The target is a bacterial PIN domain-containing protein.

Target sequence: MRVVLDTNILVAASRSNKGASYRLLQLIPDKRFQICLSMPLYLEYLDVLARVEHQLTGVSEQQVVGTVRYLTSQAHLQEIYFHWRPFLPDSEDDMILELTVAAQATRIITFNLKDFRGVEQFGIVAVKPRDFLVEIGEIK

Starting nanobody, numbered sequentially along the chain: EVQLVESGGGLVQPGRSLTLSCAASGFTVDKYVMGWYRQAPGKQRELVAAIAGLIAIYADSVKGRFTISRDNAKNSIYLQMNSLRPEDTALYYCAARPGGETFQYWGQGTQVTVSS

Predicted structure:
């Protein structure tokens, strides 16, 4: 299935290698799912992780760029030809919804489920990373 | 000039552990995707583990037994191999992927033999 990762998943994975977010990224590539990226989301990944990098000991800028480049190399790269008019309270989350719809993805993986209320009408389910790992049978 | 030099291979009994090292020169190991590959006699070269930015990736056959790590100060990567099995017997290569989709730089390899 195709999925879209909210930026807070990458933040969580950069802060700890023991959580569900890190384990999810470690699975890539995996036959059960493929992540999707658009150019705006790719740029947002770089921006968010660069800010987090300043807060972490032992993480370099090259490691951040290397992580994002690797994820991009495994992703379904989706061009966005039609821009979604505001649907969600936060316009940044509309970018994620826009990609999810355009790529025909069915899951948004995020810690902020409230930010994606109403996406069910598009056949999309917002899930936390641990719940996604349970859904695909990676954990119990 | 890019060079990758593996070390730490040898003969070990099943169930024991071994650590492989790869010293890099001509680039910094945190800049590229670094990996360990292995090739058993008569088989194709296969990925064992890779480290891409902050993410460590493993082949299914070694998950939970092997750990890849990076030491930026020594410009090196390591492969900790625990609970070794006879099927882990192979020539192990260090590799680097500087920017493309393929690994372009390879070491000469270090032999690991797991036998009673």
């Amino acid at each position: 299935m195709r999925v879209v990762l909210d930026t807070n998943i990458l933040v969580a994975a950069s802060r700890s290698n023991k959580g569900a977010s890190y384990r999810l990224l470690q699975l890539i590539p995996d036959k059960r799912f493929q992540i999707c990226l658009s150019m705006p989301l790719y740029l947002e990944y770089l921006d968010v992780l660069a800010r987090v990098e300043h807060q972490l000991t032992g993480v370099s800028e090259q490691q951040v760029v290397g992580t994002v480049r690797y994820l991009t190399s495994q992703a379904h790269l989706q061009e966005i030809y039609f821009h979604w008019r505001p649907f969600l309270p936060d316009s940044e989350d509309d970018m994620i919804l826009e990609l999810t719809v355009a790529a025909q993805a069915t899951r948004i993986i995020t810690f902020n489920l409230k930010d994606f209320r109403g996406v069910e009408q598009f056949g999309i389910v917002a899930v936390k990373p641990r719940d996604f790992l349970v859904e695909i049978g990676e954990i119990k | 000039e890019v060079q990758l030099v593996e070390s730490g291979g040898g003969l070990v009994q099943p169930g024991r552990s071994l650590t492989l090292s790869c010293a890099a020169s001509g680039f910094t190991v945190d800049k590229y995707v670094m990996g360990w590959y292995r090739q058993a006699p008569g088989k194709q070269r296969e990925l064992v583990a890779a480290i891409a930015g902050l993410i460590a990736i493993y082949a299914d056959s070694v998950k939970g037994r092997f750990t890849i790590s990076r030491d930026n100060a020594k410009n090196s990567i390591y492969l900790q191999m625990n609970s070794l099995r006879p099927e882990d017997t192979a020539l192990y290569y260090c590799a680097a992927r500087p920017g493309g989709e393929t690994f372009q730089y390879w070491g000469q390899g270090t032999q690991v033999t797991v036998s009673s």

All structures and effects on binding described here are computed predictions, and none has been measured.

The first design makes the swap Gly99Ala in CDR3 of the starting nanobody, which serves as the reference until a variant surpasses it. The glycine only grazes target Arg69. With Gly99Ala, the modelled complex seems more loosely bound. No reliable binding arrangement emerges, so the contacts cannot explain the loss, and the swap is dropped.

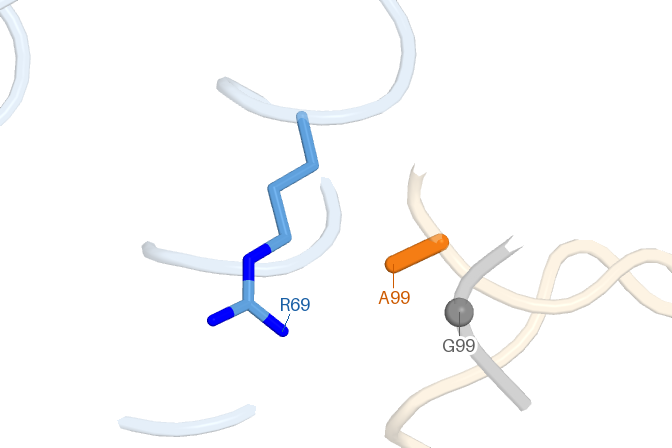
Gly99Ala beside target Arg69, with the old side chain in gray, the new one in orange and target residues in blue. Each close-up shows one of several predicted models, with close polar atoms joined by dashes; some don't hold up in repeat predictions, and the text doesn't count them.

Gly99Phe puts an aromatic ring at the same position near target Arg69. The prediction for this swap is that binding improves. Phe99 lies against target Gly66, Arg69 and Tyr70, probably covering helical surface that neither glycine nor alanine can reach. Elsewhere, binder Ile57 trades target Tyr70 for Gln26, binder Ile55 leaves target Thr67, and binder Lys31 approaches the similarly charged target Arg69. This design becomes the reference.

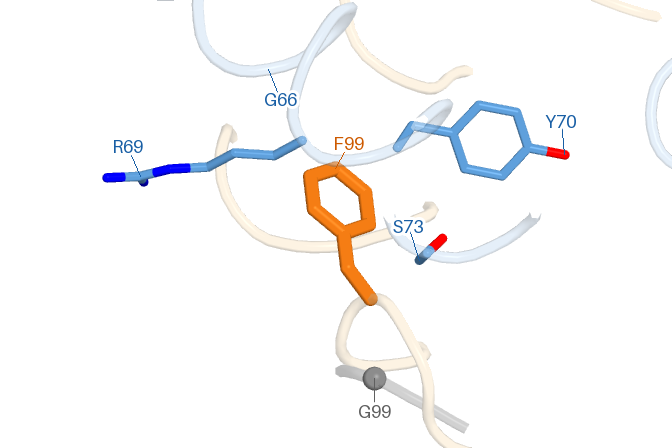
Gly99Phe with target Gly66, Arg69, Tyr70 and Ser73, the old binder superimposed on the new pose.

In CDR2, Leu54Phe replaces a leucine that rests on target Ser14, Val59 and Gln63 while its backbone hydrogen-bonds to Tyr22 and Thr67. This binder is predicted to bind more strongly than the reference. The phenylalanine keeps those interactions and adds packing against target Ala13, Val64 and Thr67, suggesting that the larger ring fills a partly nonpolar recess more completely. The swap is carried forward.

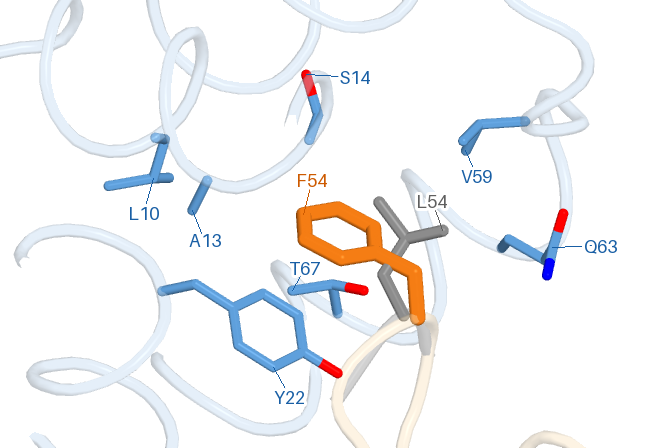
Leu54Phe among target Leu10, Ala13, Ser14, Tyr22, Val59, Gln63 and Thr67.

Ala52Tyr enlarges a CDR2 residue that sits against target Tyr70. Per the model, binding moves sharply upward relative to the reference. Tyr52 packs against target Thr67 and Tyr70 and hydrogen-bonds to the backbone of target Leu25, while the backbone of binder Gly100 gains a hydrogen bond to target Ser73. Tyrosine seems to suit the site because its ring covers one helix while its hydroxyl reaches the backbone of another. The reference now carries Tyr52, Phe54 and Phe99.

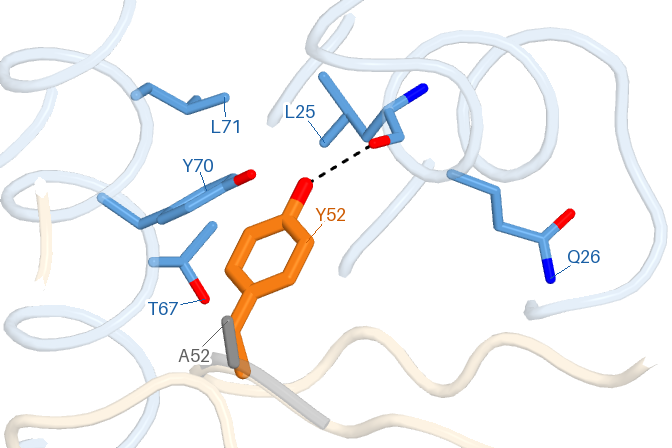
Ala52Tyr with target Leu25, Gln26, Thr67, Tyr70 and Leu71.

Gly53Ser adds a small polar side chain in CDR2, where the glycine brushes target Gln63, Gly66 and Thr67. The binder bearing it is expected to engage the target far less tightly than the reference does. The model cannot place this variant with confidence. The loop may run too close to the target helix to admit a side chain, or may need a backbone conformation that favors glycine. Gly53 stays.

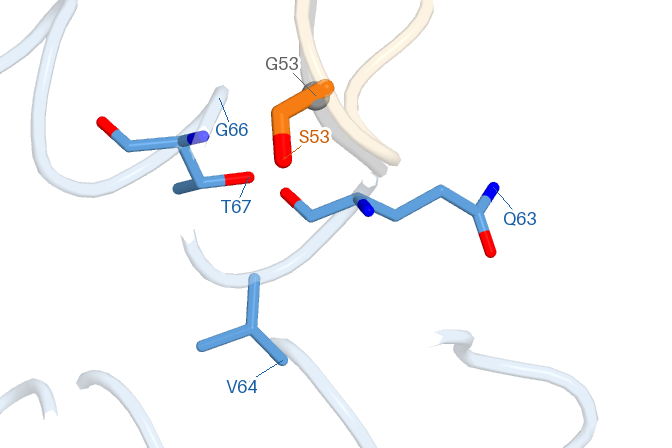
Gly53Ser overlaid on the reference pose, with target Gln63, Val64, Gly66 and Thr67.

Phe54Ser puts a short polar group in place of the CDR2 ring that contacts target Ala13, Ser14, Val59, Gln63, Val64 and Thr67. With this swap, the computed complex seems much more loosely bound. Its geometry is too uncertain to assign contacts, but serine would presumably leave empty most of the space that the ring fills. The reference keeps Phe54.

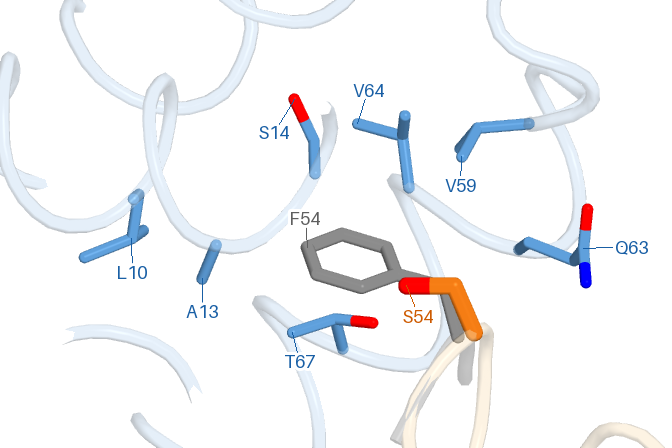
Phe54Ser overlaid on the reference pose, with target Leu10, Ala13, Ser14, Val59, Gln63, Val64 and Thr67.

In CDR1, Asp30Thr removes the negative charge from a residue that only skims target Gly66. Here predicted binding holds about steady. Threonine makes the same marginal contact, which suggests that neither side chain contributes much at this edge of the interface. The reference retains Asp30.

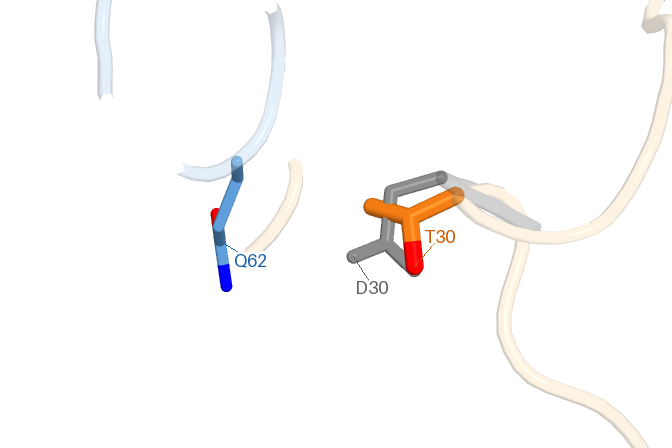
Asp30Thr shown with target Gln62.

Ile55His introduces an imidazole in CDR2, where the isoleucine nestles against target Tyr22, Leu25 and Gln26. This design is predicted to bind much more weakly than the reference, and it yields no dependable pose. A plausible reading is that a flat, polar ring substitutes poorly for a branched hydrocarbon against the target's tyrosine and leucine. The swap is set aside.

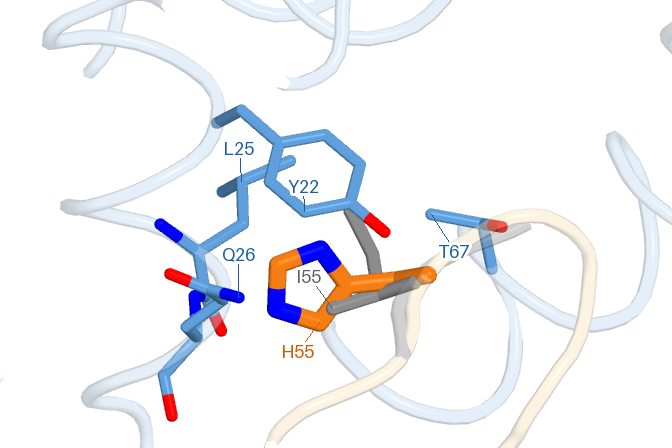
Ile55His overlaid on the reference pose, with target Tyr22, Leu25, Gln26 and Thr67.

Arg97Trp replaces a CDR3 arginine that makes glancing contact with target Tyr70. Relative to the reference, modelled binding moves steeply downward. The tryptophan finds no consistent partner on the target, binder Gly100 loses its hydrogen bond to target Ser73, and binder Lys31 moves away from target Arg69. Since the arginine makes so little contact, the effect may be indirect, with the bulky indole disturbing the shape of CDR3. Arg97 is kept.

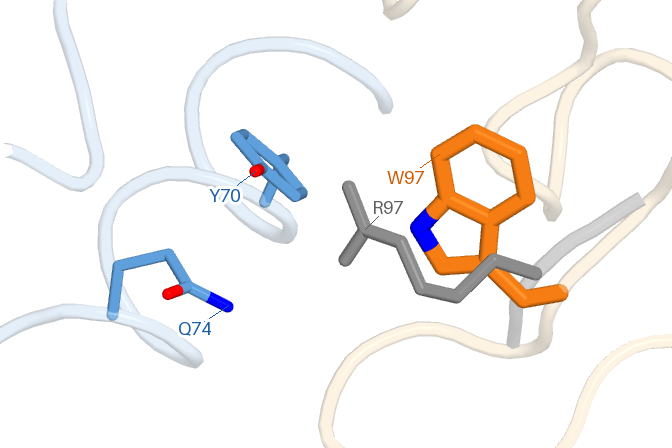
Arg97Trp with target Tyr70 and Gln74.

Gly53Leu places a hydrophobic side chain at the CDR2 position that lightly touches target Gln63, Gly66 and Thr67. The resulting binder is predicted to engage the target far less tightly than the reference does, with no well-defined bound arrangement. Because small, polar serine and larger, nonpolar leucine both fare badly, limited room or backbone geometry is a likelier cause than polarity. The reference is unchanged.

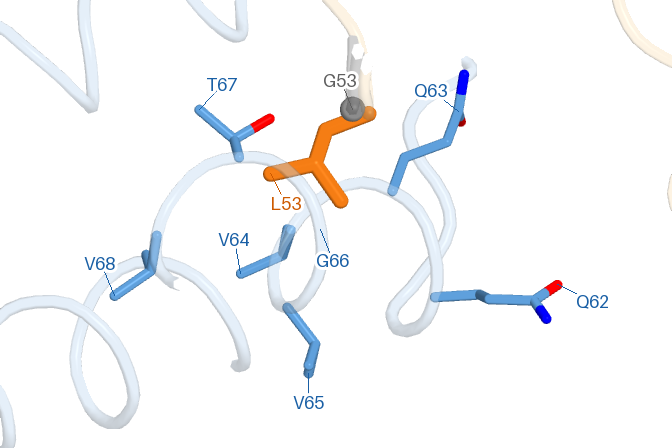
Gly53Leu overlaid on the reference pose, with target residues Gln62 through Val68.

Phe54Lys brings a flexible, positively charged side chain to the CDR2 site where the ring meets target Ala13, Ser14, Val59, Gln63, Val64 and Thr67. With lysine there, the modelled complex seems far more loosely bound, and its structure is uncertain. Burying a charge among the target's alanine and valines is probably costly, and a slender chain cannot match the ring's packing surface. Phe54 remains.

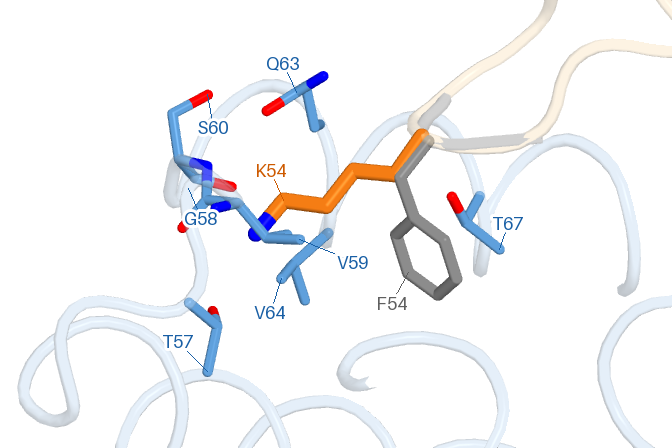
Phe54Lys overlaid on the reference pose, with target Thr57, Gly58, Val59, Ser60, Gln63, Val64 and Thr67.

Tyr52Ile substitutes an aliphatic residue for the CDR2 tyrosine that lies on target Thr67 and Tyr70 and bonds to the Leu25 backbone. The computed result is that binding deteriorates greatly. Of these contacts, isoleucine keeps only Tyr70. Binder Val33 also leaves target Tyr70, and binder Phe54 loses its backbone hydrogen bond to target Tyr22. Binder Lys31 shifts from target Arg69 to Gln62 and binder Arg70 meets target Gln63, apparently without compensating. Isoleucine probably lacks the reach and the hydroxyl needed to seat the loop, and it is not adopted.

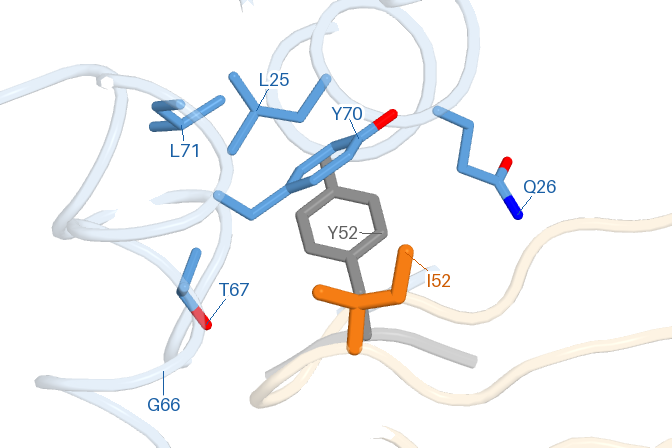
Tyr52Ile with target Leu25, Gln26, Gly66, Thr67, Tyr70 and Leu71.

Gly100Asn adds an amide side chain in CDR3, where the glycine backbone hydrogen-bonds to target Ser73. This binder is expected to engage the target about as tightly as the reference does. Asn100 scarcely reaches Ser73, but the backbone of binder Phe99 now bonds to target Ser73 and Gln74, and binder Arg97 bonds to target Tyr70. The loop appears to exchange one polar arrangement for another of similar worth. The reference keeps Gly100.

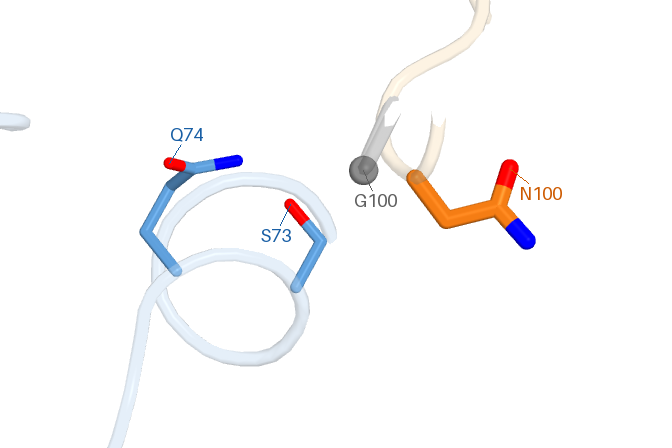
Gly100Asn with target Ser73 and Gln74.

Ala56Phe enlarges the CDR2 residue whose backbone hydrogen-bonds to target Tyr22 and Gln26. This design is computed to bind much more weakly than the reference. No trustworthy placement is found, although one may infer that the backbone bonds require a close approach that a phenyl ring obstructs. Ala56 stays.

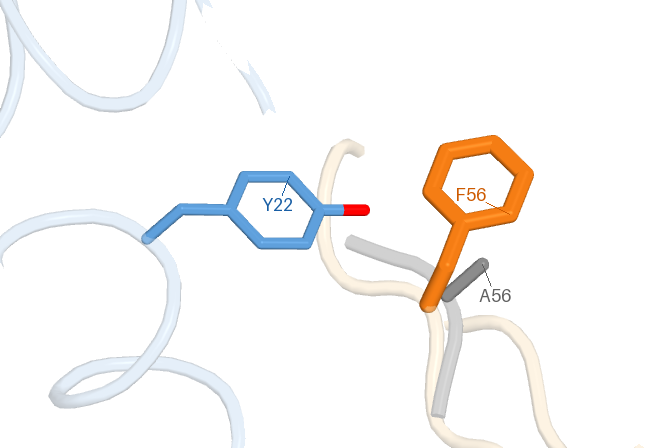
Ala56Phe overlaid on the reference pose, with target Tyr22.

Ile55Leu moves the branch point of the CDR2 side chain that rests against target Tyr22, Leu25 and Gln26. Per the model, binding falls far below that of the reference. Leucine keeps those partners and adds target Thr67 and Tyr70, but the nanobody shifts on the target. Binder Tyr52 loses its hydrogen bond to target Leu25, while its backbone gains one to target Thr67. Binder Ile57 replaces Val33 against target Tyr70, and binder Lys31 leaves target Arg69. Isoleucine's particular shape may hold CDR2 in a position worth more than the added contacts, and it is retained.

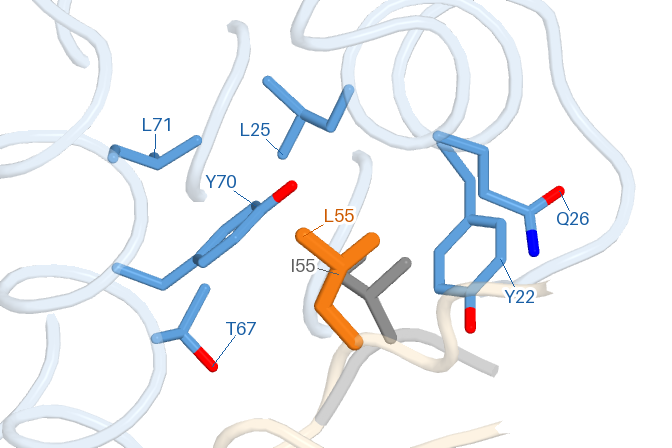
Ile55Leu with target Tyr22, Leu25, Gln26, Thr67, Tyr70 and Leu71.

Tyr52Pro puts a compact cyclic residue in CDR2, where the tyrosine spans target Thr67, Tyr70 and the backbone of Leu25. The binder bearing it is predicted to engage the target far less tightly than the reference does. Proline packs only against target Tyr70, which binder Ile57 now also touches. As with isoleucine, binder Val33 parts from Tyr70, binder Lys31 from target Arg69, and the binder's Phe54 backbone from target Tyr22. This shared pattern points to the missing tyrosine more than to proline's rigidity. The swap is dropped.

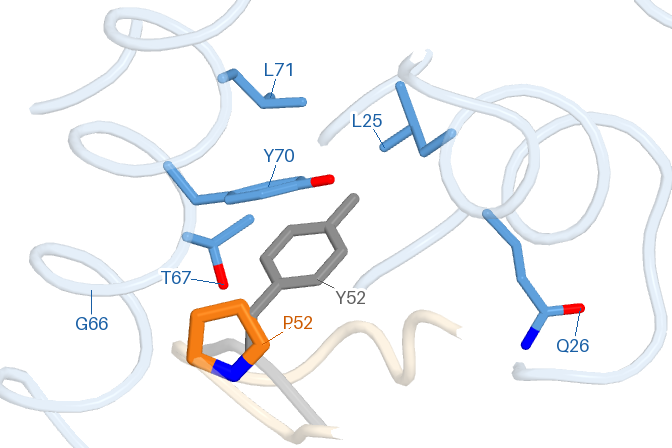
Tyr52Pro with target Leu25, Gln26, Gly66, Thr67, Tyr70 and Leu71.

The best design of the series combines Ala52Tyr, Leu54Phe and Gly99Phe. Its interface is modelled with confidence, and its predicted binding is far stronger than that of the starting nanobody.

Final sequence: EVQLVESGGGLVQPGRSLTLSCAASGFTVDKYVMGWYRQAPGKQRELVAAIYGFIAIYADSVKGRFTISRDNAKNSIYLQMNSLRPEDTALYYCAARPFGETFQYWGQGTQVTVSS

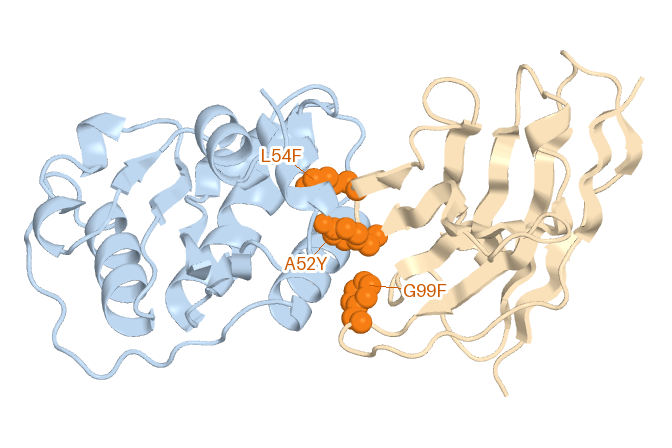
The whole final complex, with the target in pale blue, the binder in pale orange and the side chains that differ from the start as orange spheres.

Against this target, the predictions favor an interface carried mainly by CDR2. Binder position 52 does best with tyrosine, which packs against target Thr67 and Tyr70 and bonds to the Leu25 backbone. Position 54 prefers a nonpolar aromatic ring among target Ala13, Val59 and Val64, and position 55 prefers isoleucine against target Tyr22, Leu25 and Gln26. Binder Gly53 and Ala56 are best left small, probably so that the loop's backbone can reach target Tyr22, Gln26 and Thr67. In CDR3, phenylalanine at 99 extends the interface over target Arg69 and Tyr70, while binder positions 30 and 100 accept the polar swaps tried without benefit.

The predictions argue against a side chain at binder position 53, bulk at 56, short aliphatic residues at 52, small polar or charged residues at 54, and tryptophan at 97. At 55 they disfavor both histidine and the closely related leucine, so shape appears to matter there as well as hydrophobicity.